The target is a bacterial HicB family antitoxin from a type II toxin-antitoxin system, possibly a single domain of the full protein.

Target sequence: MKQPVQTSLKEGVNFIKLNRLPNKKLLSPLDAIVEPDDDGYIARTTDLPLYSFGDDIVEAVDSLKHEIESLYNDLMENDEFTEDWLRIKSFLKERITDFP

The binder is a nanobody, with the starting sequence: QVQLVESGGGLVQAGGSLRLSCAASGFTVSSYNMYWYRQAPGKEREWVAAINRFSGSTRYADSVKGRFTISRDNAKNTVYLQMNSLKPEDTAVYYCNVEIFSPSSGLKDYWGQGTQVTVSA

The site spans a strand (Y51 to G54), a helical surface (including E59, E67, L71, D74, L75 and W85), the acidic stretch D37 to D39 and the N-terminal M1 and K2. Residues are numbered sequentially along each chain, not by an antibody scheme. All structures and effects described here come from computation, and none was measured in an experiment. Each trial mutates the template, the best binder up to that point.

Trial 1 makes P103F in CDR3, where the proline only grazes the target's E80 and F81. The variant scores above the starting design and becomes the template. F103 lies against target L71, D74, L75, F81 and W85, and the binder's F101 gives up its contact with L71. A large aromatic ring probably covers this mostly hydrophobic patch better than proline can. Elsewhere, binder N33 trades a hydrogen bond to E67 for packing on target F53.

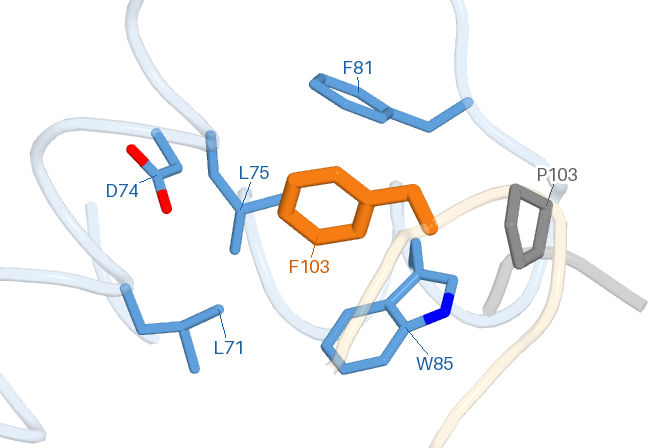
P103F beside target L71, D74, L75, F81 and W85, with the old binder superposed on the new pose (old side chain gray, new one orange, target blue). Throughout, dashed lines are the polar contacts of just the one model drawn; the description keeps to bonds found in a majority of the models.

Trial 2 combines A50P, N52T and S55D in CDR2. A50 and N52 rest on target F53, N52 also hydrogen bonds to S52 and the F53 backbone, and S55 lightly touches E59 and S63. Predicted affinity is far lower, and no reliable binding mode emerges. Proline may distort the binder's strand, threonine may miss the hydrogen bonds, and aspartate may repel E59, but these effects cannot be separated.

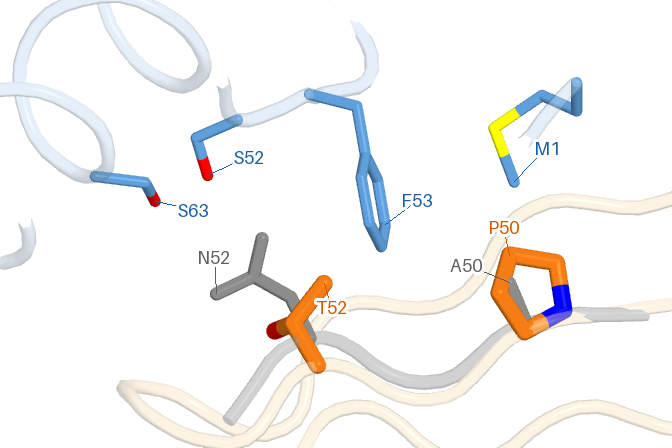
N52T and A50P superposed on the earlier pose, near target M1, S52, F53 and S63.

Trial 3 introduces N52M, R53V and F103D. These replace the asparagine bonded to the target strand, an arginine in a salt bridge with E67, and the ring on the hydrophobic patch. The set is computed to be strongly unfavorable, leaving the binder's placement uncertain. Any of the three could be responsible, and an aspartate among nonpolar residues and beside target D74 seems an especially poor match.

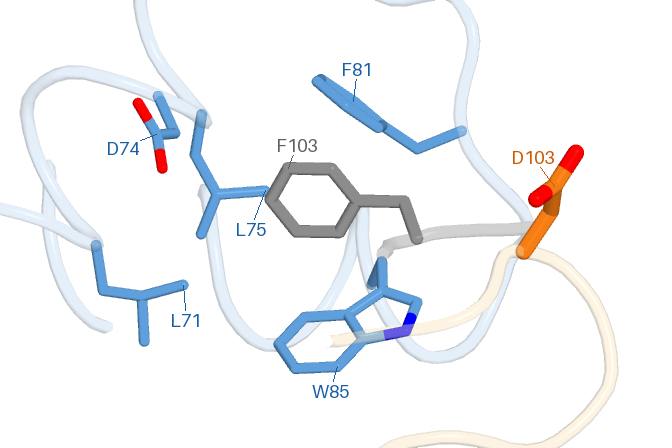
F103D superposed on the earlier pose, with target L71, D74, L75, F81 and W85.

Trial 4 makes the single mutation S55G, at a serine in marginal contact with target E59 and S63. It scores far below the template and yields no dependable complex. Such light contacts do not explain the size of the drop, though glycine might loosen CDR2.

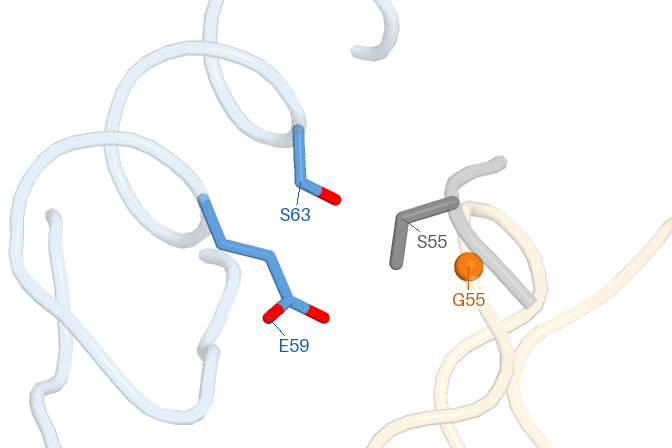
S55G near target E59 and S63.

Trial 5 pairs I51V in CDR2 with F101L in CDR3. I51 brushes target F53, and F101 packs against W85. Predicted affinity is higher, and both mutations are carried forward. The smaller side chains keep the same contacts, while binder R59 gains packing on target M1. Leucine may fit more easily beside the binder's F103, but the contacts give no clear cause and neither mutation is tested alone.

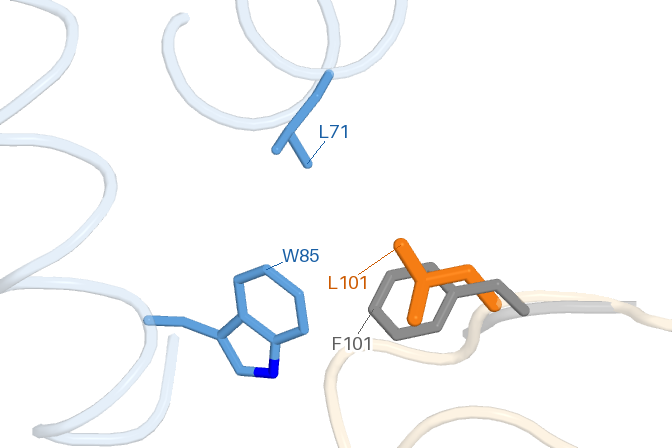
F101L with target L71 and W85.

Trial 6 makes R53I, R59N and D109E. R53 pairs with target E67, and D109 with K2. R59 forms salt bridges with D39 and D55, hydrogen bonds to the D37 backbone and lies against M1, G40, F53 and G54. The combination is expected to hurt severely, and the model cannot place the binder with confidence. Removing two positive charges that face an acidic surface is a plausible cause, although the longer glutamate at 109 may contribute.

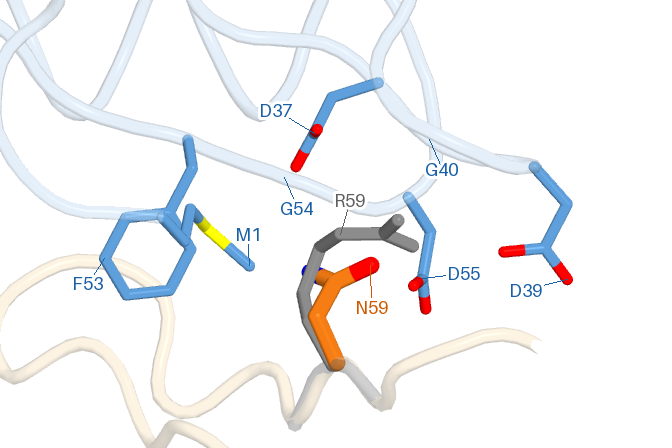
R59N superposed on the earlier pose, among target M1, D37, D39, G40, F53, G54 and D55.

In trial 7, R53N replaces the partner of target E67, and N97E replaces a CDR3 residue hydrogen bonded to K2. The variant scores far below the template, with no well-defined pose. Glutamate could in principle pair with K2, but it adds negative charge to a binder that already has E99 and D109 nearby. Asparagine at 53 also lacks arginine's reach and charge.

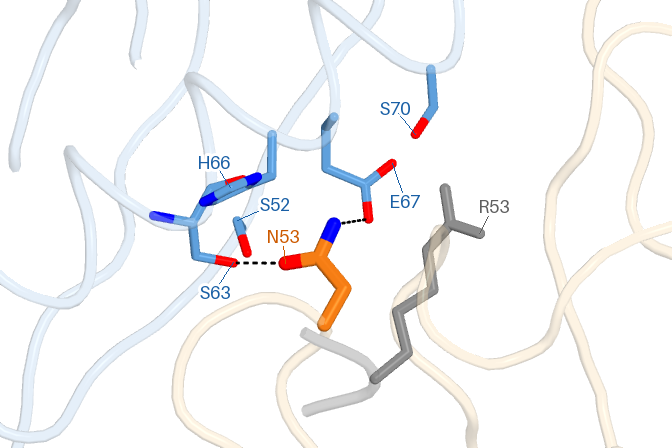
R53N near target S52, S63, H66, E67 and S70.

Trial 8 combines R53L and D109N, at the residues that form salt bridges with target E67 and K2, respectively. Predicted affinity is much lower, and the docking is again unresolved. Neither replacement can form an ion pair. Every variant lacking R53 so far scores poorly, which suggests that the arginine matters, but each carries other mutations too.

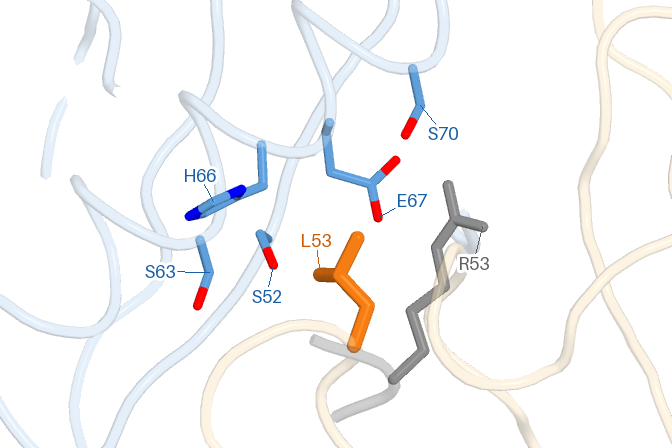
R53L near target S52, S63, H66, E67 and S70.

Trial 9 makes S105M in CDR3, where the serine has no persistent contact with the target. It scores about level with the template, which is retained. Methionine finds no steady partner either, so its added hydrophobic surface probably goes unused.

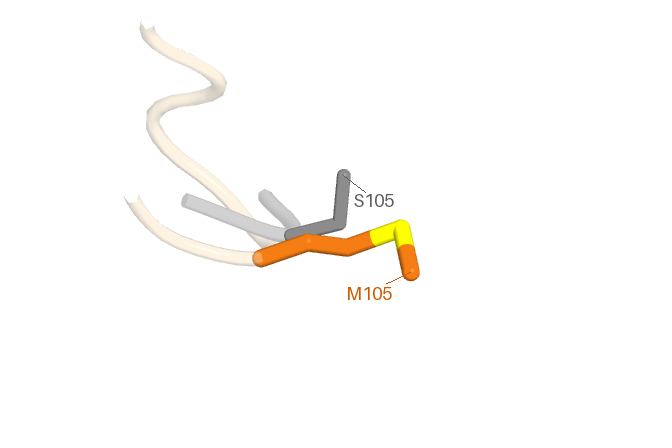
S105M, with no target residue close enough to be drawn.

Trial 10 combines S57G, S105M and L107W. S57 in CDR2 hydrogen bonds to target D55 and E59, while S105 and L107 in CDR3 make no lasting contact. The set is computed to be favorable, and all three mutations enter the template. G57 only skims target F53 and E59, M105 remains without a partner, and W107 gains a hydrogen bond to the backbone of P49. Because S105M alone is neutral, the gain more likely comes from the new tryptophan bond, the room left by glycine, or both.

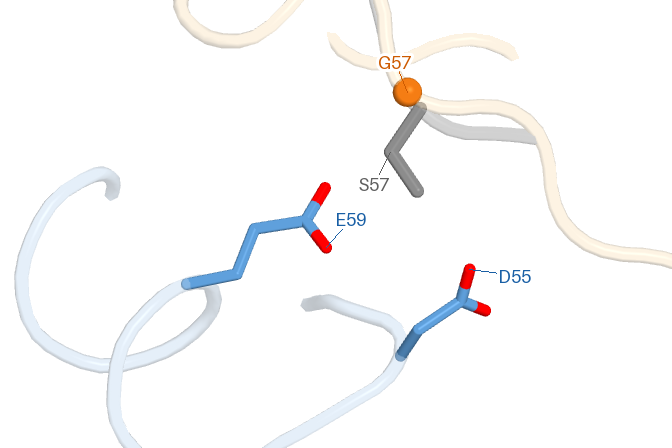
S57G with target D55 and E59.

Trial 11 makes N52I alone. The asparagine hydrogen bonds to target S52 and the F53 backbone and packs against F53. This mutation is expected to hurt greatly, and no credible complex is obtained. Isoleucine is similar in size but branched and nonpolar, so it probably leaves the polar groups of the target strand unpartnered.

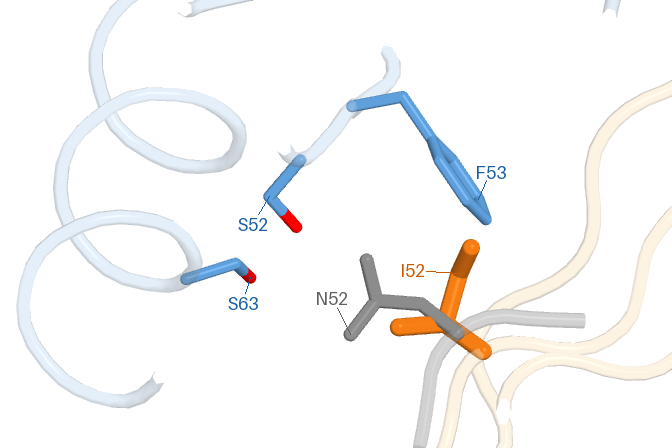
N52I superposed on the earlier pose, beside target S52, F53 and S63.

Trial 12 pairs F103S with W107V. F103 covers target L71, D74, L75, F81 and W85 and hydrogen bonds to W85 through its backbone, while W107 bonds to the P49 backbone. The pair scores far below the template. S103 keeps the backbone bond but packs only on F81, and V107 has no stable contact. Binder N52 gains a hydrogen bond to S63, which evidently does not make up for the two lost aromatic side chains.

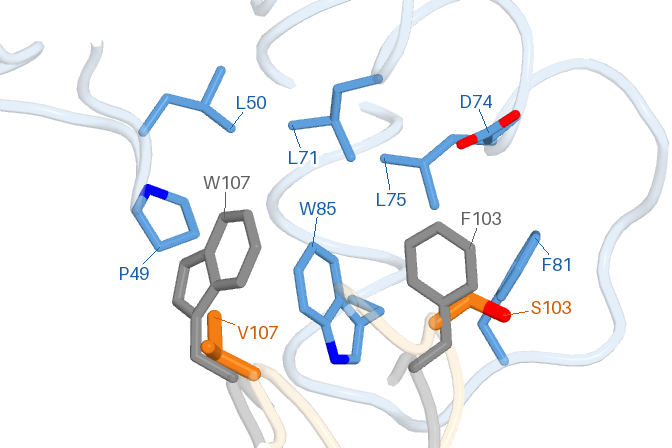
F103S and W107V with target P49, L50, L71, D74, L75, F81 and W85.

Trial 13 makes N52S, again at the residue bonded to target S52 and the F53 backbone. Predicted affinity is far lower. Serine still touches F53 and bonds to S63, but both original hydrogen bonds disappear. The surroundings also rearrange: binder N33 and Y35 lose their packing on F53, and S55 bonds to the F53 backbone instead of E59. Taken with N52I, this suggests that the position needs both the polarity and the reach of asparagine.

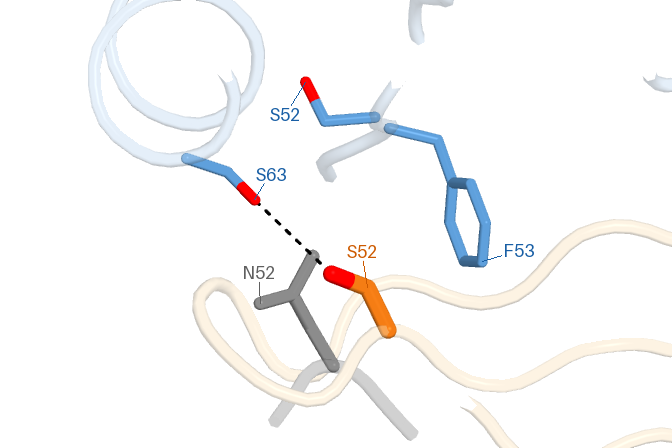
N52S beside target S52, F53 and S63.

Trial 14 combines Y35R in CDR1 with F103Y. Y35 packs against target K2 and F53 and hydrogen bonds to Y51, and F103 occupies the hydrophobic patch. Predicted affinity is essentially unchanged, so the template stays. R35 keeps the bond to Y51 but loses the packing, while Y103 preserves the phenylalanine's contacts and adds a hydrogen bond to D74. Both mutations may be neutral, or a gain at one may offset a loss at the other.

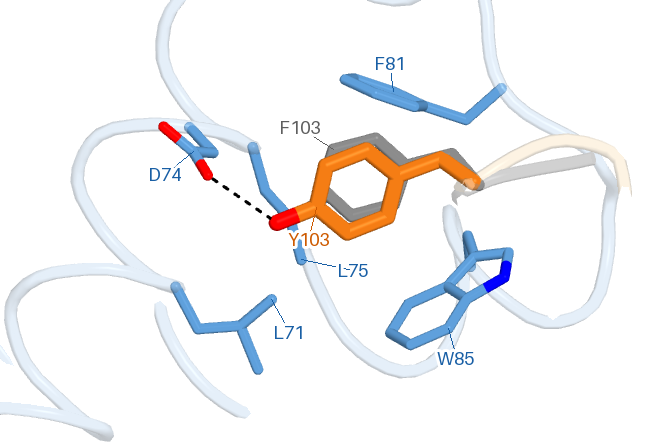
F103Y with target L71, D74, L75, F81 and W85.

Trial 15 makes V51I and F103S, at a valine that barely reaches target F53 and the ring seated between L71, D74, L75, F81 and W85. The result is computed to be highly unfavorable. I51 touches F53 as lightly as valine does, whereas S103 retains only F81 and loses the backbone bond to W85. With W107 intact here, and isoleucine at 51 tolerated in earlier templates, the missing ring is the likelier cause.

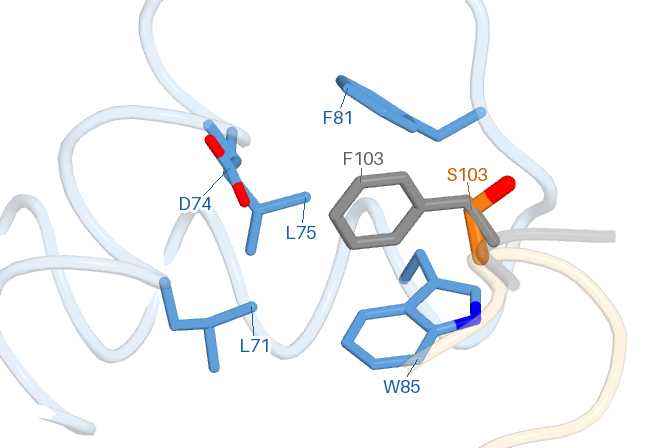
F103S with target L71, D74, L75, F81 and W85.

Trial 16 makes Y35V, replacing the tyrosine that lies against target K2 and F53 and bonds to Y51. It scores below the template. Valine makes no consistent contact, and binder R59 loses its packing on G40. The position probably needs a long side chain able to bond to Y51, as both tyrosine and arginine can.

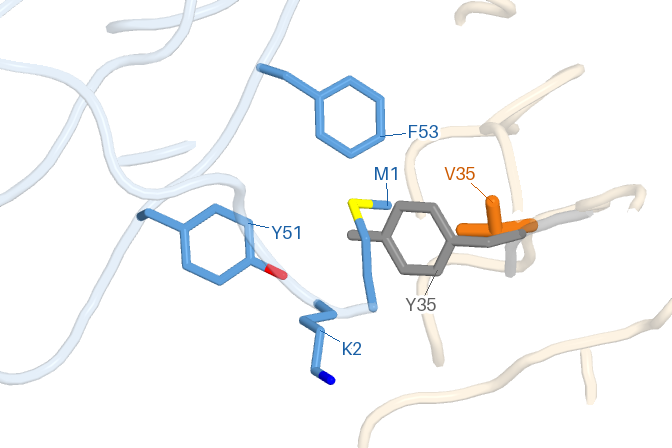
Y35V near target M1, K2, Y51 and F53.

The best design overall is the one from trial 10, which carries I51V, S57G, F101L, P103F, S105M and L107W. It scores far above the starting design, and its interface is predicted with confidence.

Final sequence: QVQLVESGGGLVQAGGSLRLSCAASGFTVSSYNMYWYRQAPGKEREWVAAVNRFSGGTRYADSVKGRFTISRDNAKNTVYLQMNSLKPEDTAVYYCNVEILSFSMGWKDYWGQGTQVTVSA

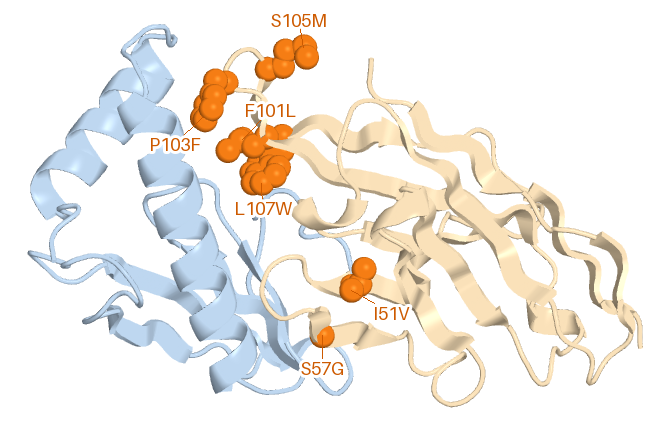
The final complex, with the target pale blue, the binder pale orange and the side chains that differ from the start as orange spheres.

The predictions favor a binder that holds two main areas of this target. On the patch formed by L71, L75, F81 and W85, they favor an aromatic ring at binder position 103, either phenylalanine or possibly tyrosine, with leucine at 101 alongside. At the target strand, they favor asparagine at 52 for its hydrogen bonds to S52 and the F53 backbone, supported by tyrosine at 35 reaching Y51.

Around these areas, the favored charges are complementary: binder R53 opposite E67, R59 opposite D39 and D55, and D109 opposite K2, though none is tested in isolation. Tryptophan at 107 and glycine at 57 are favored as part of a set, and position 105 accepts serine or methionine. The changes to avoid, on these predictions, are small or acidic residues at 103, shorter or nonpolar residues at 52, glycine at 55, valine at 35 and combinations that remove the interface arginines.